Engineer: The target is a YfiR family protein from an unclassified Rhizobacter.

Target sequence: MNRSTLPVLRPPSRRLAALACAAACAWVPAARADDAEQKATLVFNLLLFIDWPTDVLPPQAPSLALCIDRASPLRPAVQALDGRIVRHWRLDVRDLASAGSWSACHAVLLDSPSNAPERPPVGTLLIADGDAAPSVQAAVVLHRTGERVVFDIDLATVRQSRLQVSSKLLRVAHRVSE

Starting minibinder sequence: MSEKKNEYGLDPEEAKDVFYFFYEMWKAKQRSQGKEPLLEDFMEFYRELFAEDEEEYEKFLEELEKEEAQ

Co-folded model of the target and the binder:
Amino acid sequence: MNRSTLPVLRPPSRRLAALACAAACAWVPAARADDAEQKATLVFNLLLFIDWPTDVLPPQAPSLALCIDRASPLRPAVQALDGRIVRHWRLDVRDLASAGSWSACHAVLLDSPSNAPERPPVGTLLIADGDAAPSVQAAVVLHRTGERVVFDIDLATVRQSRLQVSSKLLRVAHRVSE
Amino acid sequence: MSEKKNEYGLDPEEAKDVFYFFYEMWKAKQRSQGKEPLLEDFMEFYRELFAEDEEEYEKFLEELEKEEAQ
Repeated sequence: MNRSTLPVLRPPSRRLAALACAAACAWVPAARADDAEQKATLVFNLLLFIDWPTDVLPPQAPSLALCIDRASPLRPAVQALDGRIVRHWRLDVRDLASAGSWSACHAVLLDSPSNAPERPPVGTLLIADGDAAPSVQAAVVLHRTGERVVFDIDLATVRQSRLQVSSKLLRVAHRVSE
Repeated sequence: MSEKKNEYGLDPEEAKDVFYFFYEMWKAKQRSQGKEPLLEDFMEFYRELFAEDEEEYEKFLEELEKEEAQ
């Protein structure tokens, strides 16, 4: 017991930095990933760091529903995420139907202002992109800065939707508002 | 059950994808603040970011050392 609890007091920080540099240079996916692929990848990673109420998305649920309009320009890239694992859940990409189906969605990626209810259901993460962003109260807004798609978080909306966002996401969000 | 100790429960391949995600978002944020995104600064940021997952951080360091030895 005594020796097995020895703390790591002498980390080789310089070797860590050198390895990370080499790894970063070794493989960058082809720079032909467009906006849609960047947005889809960003959305997938965001979902890893969101907590839903357990009555909305229990740990034993078979899937996490991500809803997007059939006509969305992002649909092909987002559809490629279908079936991937998000923590305990299989990602289930669904067509965003009439407003009544939003309660079946754990996340909605919206790129048109004409589809939003005034207020998303409790337990639904609303992610707004493009023309949808100015006309909805979204928890997350996607936008470009330079060559990179980034995200903003509205904590008031997160709280209102009864979701929780990991502080890790807040540290790398482009903007956090209250 | 180590996977239930936190909300992430990442395996090594997932940890790599998460590392890259945070690196890209962090770089964009640095540039928006007029800062040059140096990898050394990201490594310090990333270490701090996952400090509450101390066991996973130590495993990450071990994997880096093993890859350098090869």

Analyst: All structures and binding effects here are computed predictions, not measurements.

Engineer: Should I expect M25->Q in the binder's first helix to boost binding?

Analyst: No, expect little change. Methionine rests against target L42, R148, F151 and V172. In a shifted pose, glutamine keeps F151 and V172 and hydrogen bonds to the target's V149 backbone, perhaps offsetting the lost packing. The starting design remains the running best.

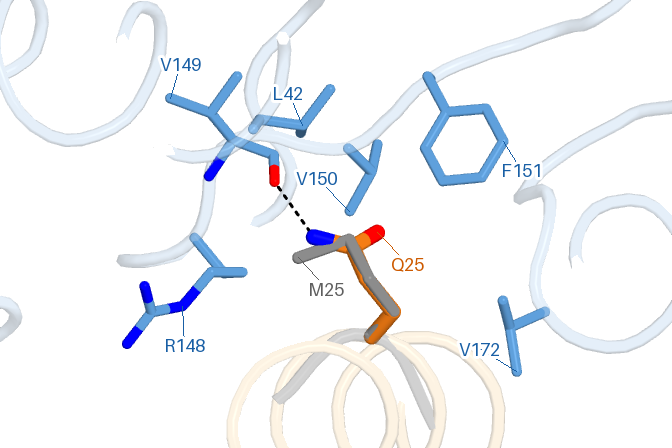
M25->Q near target L42, R148, V149, F151 and V172, with the old side chain gray, the new one orange and target residues blue. The close-ups each come from a single predicted structure, whose polar contacts are dashed; the text counts only contacts that most of the models share.

Engineer: Suppose someone swapped in K5->R in the binder's opening loop. Would that be an upgrade for binding?

Analyst: Yes, a predicted upgrade. Lysine has no steady contact, and arginine only grazes target I85, but the pose shifts. Binder Y8 gains packing with target L48 and a backbone hydrogen bond with target R87, while binder L10 meets target F44. Binder M25 loses target L42. The benefit may come from the loop settling differently. K5->R joins the running best.

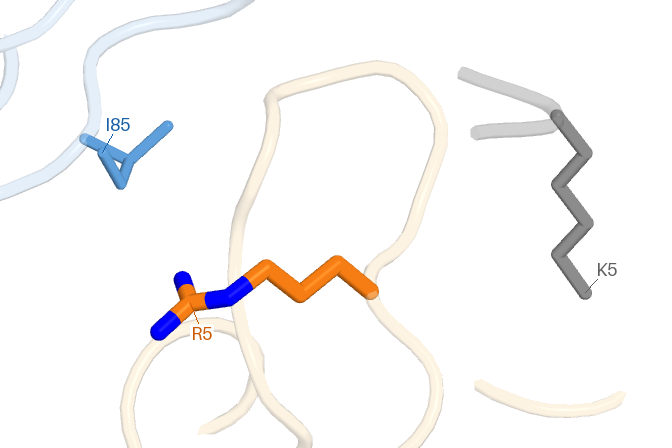
K5->R beside target I85, with the old binder laid onto the new pose.

Engineer: If D11->T went into the binder, would the complex be more or less stable?

Analyst: About equally stable, by prediction. Neither side chain at this loop position steadily touches the target, and although binder R5 settles against target I85, D11 stays.

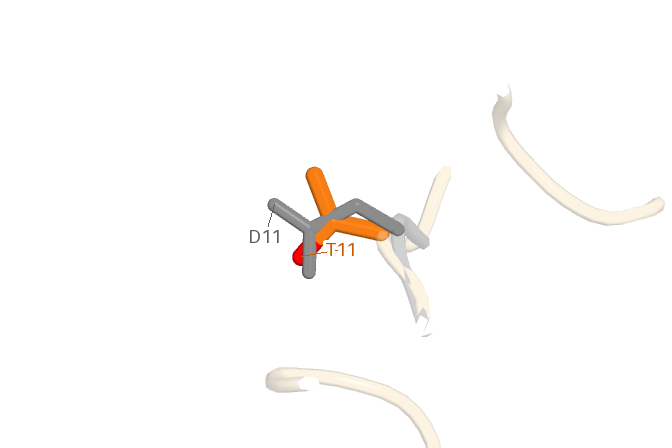
D11->T, with no target residue close enough to draw.

Engineer: How would F21->I with E24->Y, both in the binder's first helix, change the interaction?

Analyst: They would weaken it, as modelled. Phenylalanine contacts target N45, F151 and L169, whereas isoleucine reaches L42 and N45. Tyrosine still lies against target R148 but lacks glutamate's salt bridge. The pose also shifts, parting binder L10 from target F44 and bringing binder F50 onto target F49. Losing the ring at 21 could matter, but this variant cannot separate the substitutions. Neither is kept.

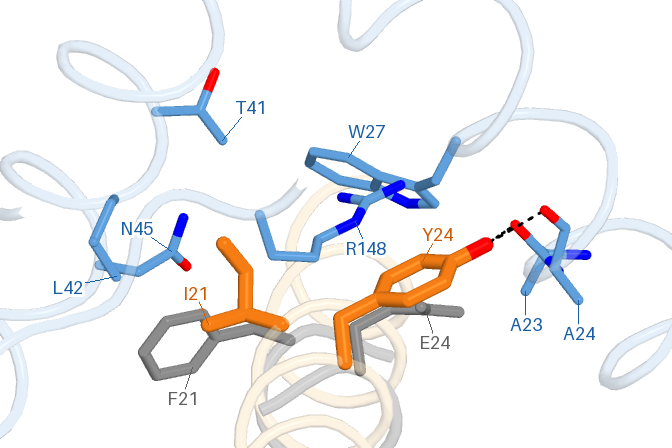
F21->I and E24->Y near target T41, L42, N45 and R148, with the old binder laid onto the new pose.

Engineer: Assume E54->K were introduced in the binder's third helix. Is binding predicted to drop?

Analyst: No, it's predicted to stay level. Neither residue has a lasting target contact, which probably explains why reversing the charge matters so little. E54 stays.

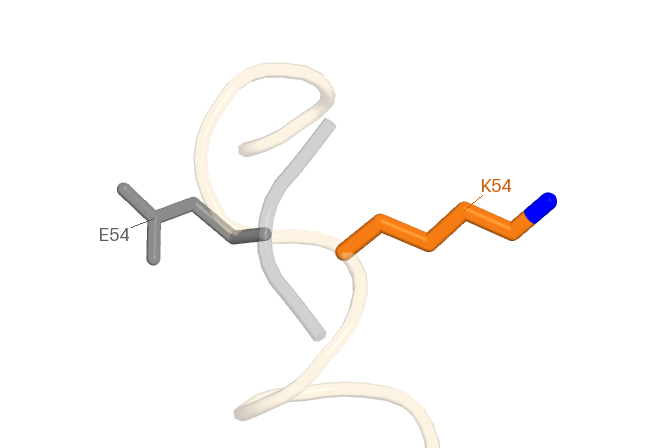
E54->K, with no target residue near enough to show.

Engineer: Should I expect K59->A, in that same helix, to boost binding?

Analyst: No, expect no real change. Lysine holds no steady contact for the shorter alanine to lose, and alanine adds none. The running best stands.

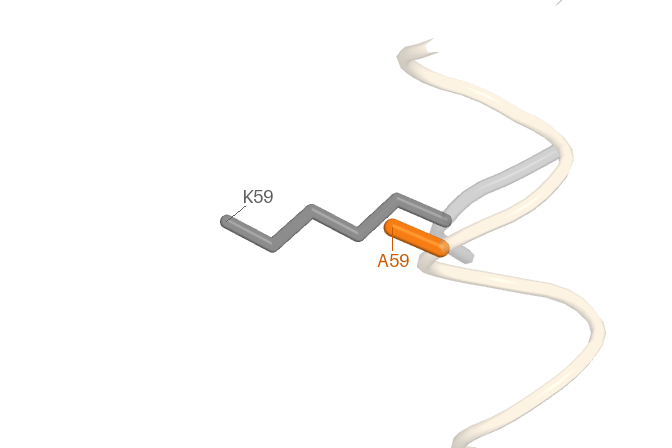
K59->A, with no target residue within drawing range.

Engineer: Suppose F22->A went into the binder's first helix. Would that be an upgrade?

Analyst: No, a large predicted downgrade. The phenylalanine ring nestles against target F49, K168 and V172, while alanine just brushes V172. Removing the ring probably leaves a hydrophobic gap, and a new hydrogen bond from binder Y8 to target K168 does not make up for it. F22 stays.

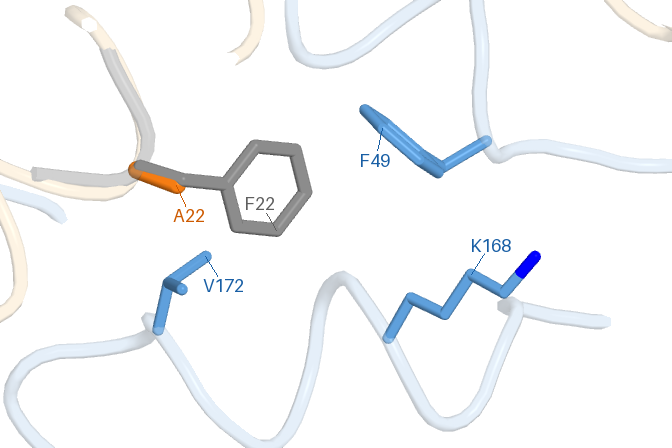
F22->A among target F49, K168 and V172.

Engineer: With K29->V further along that helix, would the complex be more or less stable?

Analyst: About equally stable in the prediction. Lysine's hydrogen bond to the target's A173 backbone gives way to nonpolar contact with target V172. That looks like an even trade, and K29 remains.

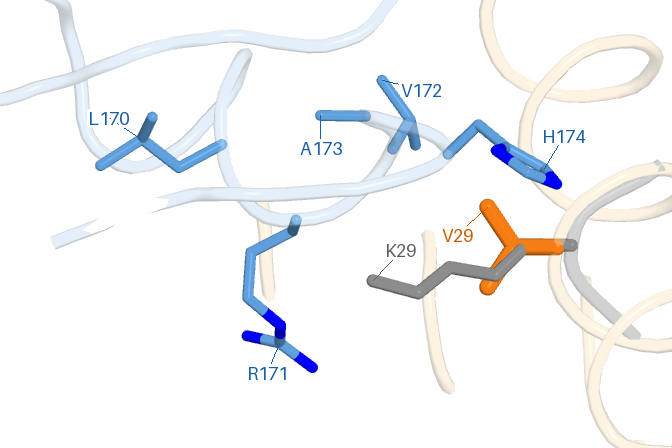
K29->V near target R171, V172, A173 and H174.

Engineer: How would binder F22->Y change the interaction?

Analyst: It's predicted to leave it much the same. Tyrosine keeps the ring's contacts with target F49, K168 and V172 and adds a hydrogen bond to the K168 backbone, while binder V18 loses target F49. Either ring seems to fill this space, so the substitution isn't adopted.

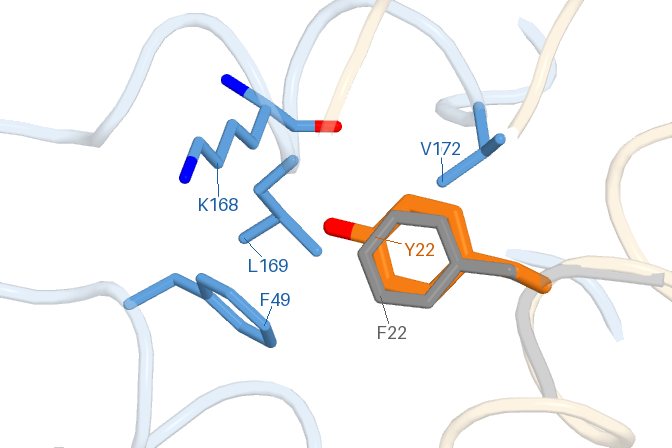
F22->Y among target F49, K168, L169 and V172, with the old binder laid onto the new pose.

Engineer: Assume K29->V and S32->N entered the binder's first helix together. Is binding predicted to drop?

Analyst: No, it's predicted to hold level. Valine again exchanges the bond to target A173 for packing with V172. Asparagine leans on target H174, which serine only skims, but the fuller contact brings no clear benefit. Neither is carried forward.

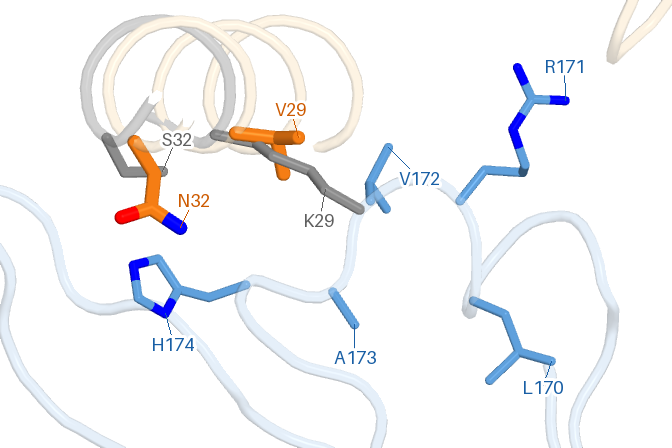
K29->V and S32->N near target V172, A173 and H174.

Engineer: Should I expect a boost from binder E24->L?

Analyst: No, expect similar binding. Leucine gives up the salt bridge to target R148 but still lies along that side chain, suggesting the charge pairing adds little overall. E24 stays.

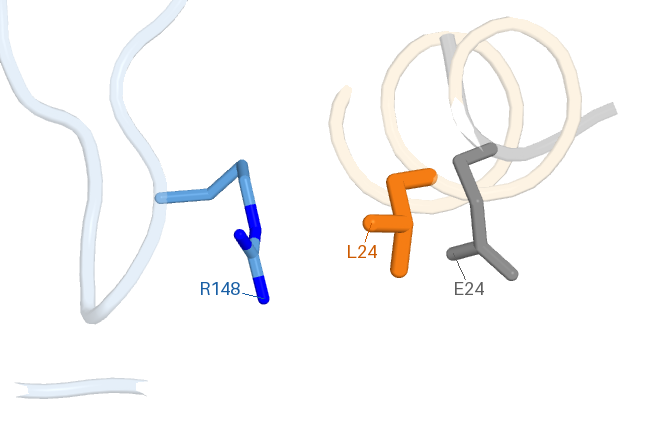
E24->L beside target R148.

Engineer: Suppose someone swapped in E24->Q instead. Is that an upgrade?

Analyst: No, the prediction is more of a wash. Glutamine, similar in shape to glutamate but neutral, also keeps the packing against target R148 without the salt bridge. Binder F50 picks up target F49, yet the running best is unchanged.

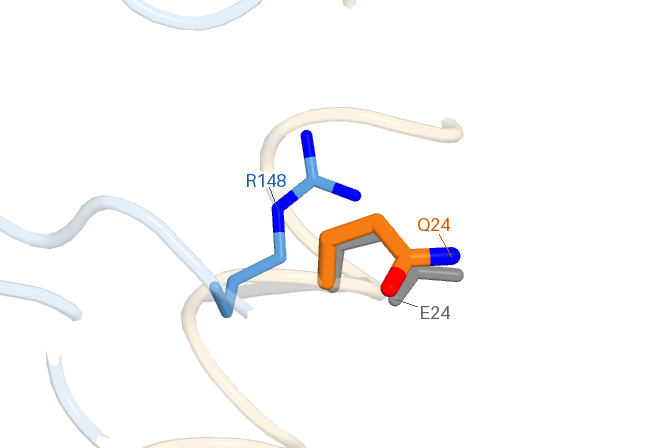
E24->Q beside target R148.

Engineer: If F21->W and Y57->V went into the binder, would the complex be more or less stable?

Analyst: More stable, as computed. Tryptophan keeps target N45, F151 and L169 and also reaches L42. Position 57, in the third helix, has no steady target contact before or after. Binder R5 and F50 gain packing with target I85 and F49 respectively, binder E52 forms a salt bridge with target K168, and binder V18 loses target F49. The larger ring plausibly covers its mostly hydrophobic patch better, though neither substitution is tested alone. Both join the running best.

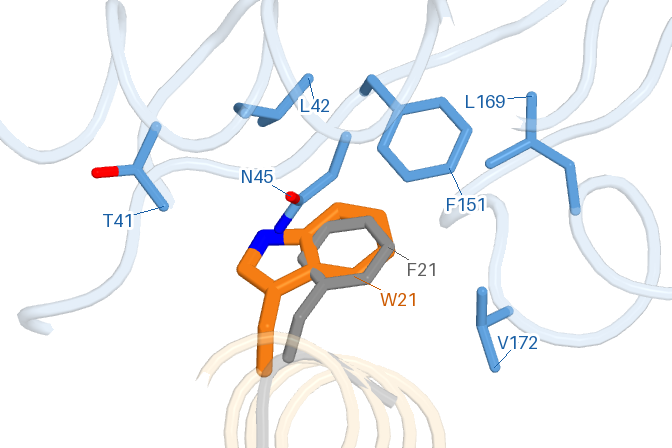
F21->W among target L42, N45, F151 and L169.

Engineer: How would R5->L with Y8->Q, in the binder's opening loop, change the interaction?

Analyst: They are predicted to weaken it greatly. Arginine's contact with target I85 goes, and leucine only grazes target F49. Glutamine preserves the backbone hydrogen bond with target R87 but loses tyrosine's packing against target L48 and F49. Backbone pairing alone seems insufficient here, although the loss can't be assigned to either substitution. R5 and Y8 stay.

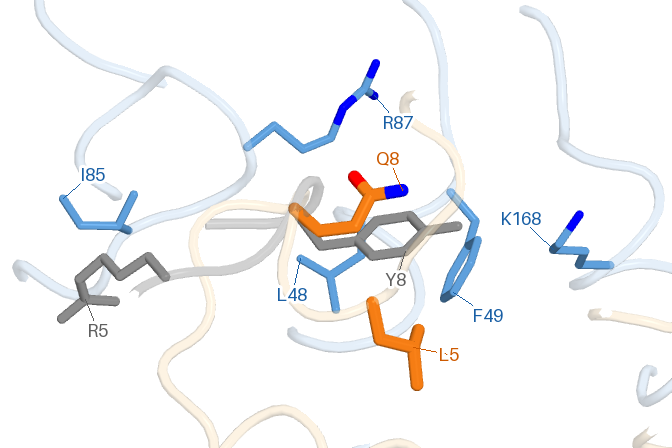
R5->L and Y8->Q near target L48, F49, I85 and R87.

Engineer: Assume L49->E were introduced in the binder's second helix. Is binding predicted to drop?

Analyst: No, it's predicted to stay level. Leucine sits against target K168 and R171, its backbone hydrogen bonded to K168. Glutamate keeps the K168 contacts, adds hydrogen bonds to target S167 and the K168 backbone, and forms a salt bridge with R171, as does binder E48. Among other shifts, binder V18 replaces binder F50 against target F49. The cost of stripping water from charged groups may cancel the gains. Leucine remains.

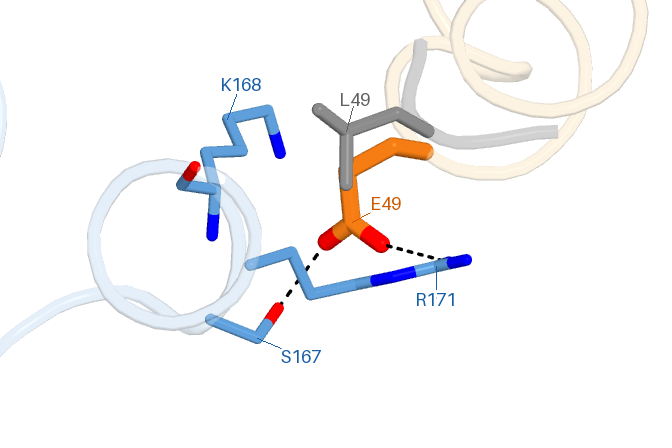
L49->E near target S167, K168 and R171.

Engineer: Should I expect D11->T to boost binding on the present running best?

Analyst: No, again expect no change. Neither aspartate nor threonine makes lasting contact with the target, so it isn't kept.

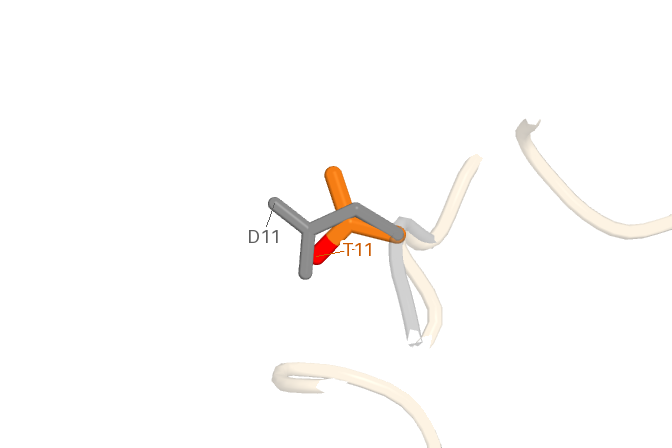
D11->T, with no target residue close enough to appear.

Engineer: Which design comes out best overall?

Analyst: The one carrying K5->R, F21->W and Y57->V. It is predicted to bind far better than the start, with a confidently modelled interface.

Final sequence: MSEKRNEYGLDPEEAKDVFYWFYEMWKAKQRSQGKEPLLEDFMEFYRELFAEDEEEVEKFLEELEKEEAQ

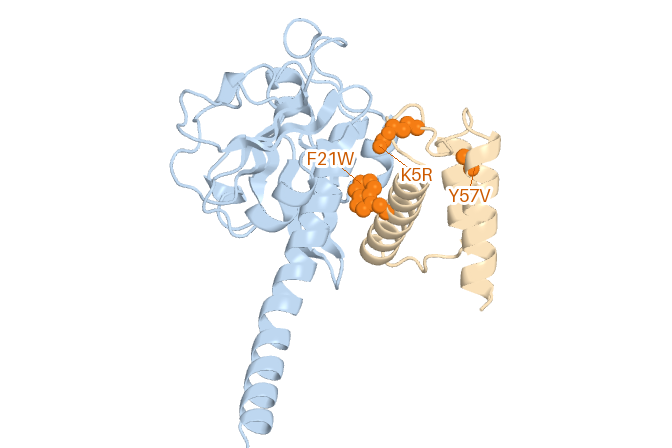
The final complex, with the target pale blue, the binder pale orange and side chains that differ from the start as orange spheres.

Engineer: What does this target want from a binder?

Analyst: The predictions favor aromatic side chains on its hydrophobic surfaces. Binder position 22 suits phenylalanine or tyrosine against target F49, K168 and V172. Position 21 appears to suit a large ring, with tryptophan spanning target L42, N45, F151 and L169, though that evidence comes from paired substitutions. In the opening loop, they favor arginine at 5, near target I85, alongside tyrosine at 8, which covers target L48 and F49 and pairs its backbone with target R87.

Binder positions 24, 25, 29 and 49 touch the target but tolerate the tested trades between polar bonds and packing, and the substitutions at 11, 54 and 59 make little difference. The predictions argue against shrinking position 22 to alanine, combining F21->I with E24->Y, or combining R5->L with Y8->Q. Each removes an aromatic ring from a hydrophobic patch, so they favor preserving that packing ahead of adding hydrogen bonds or salt bridges.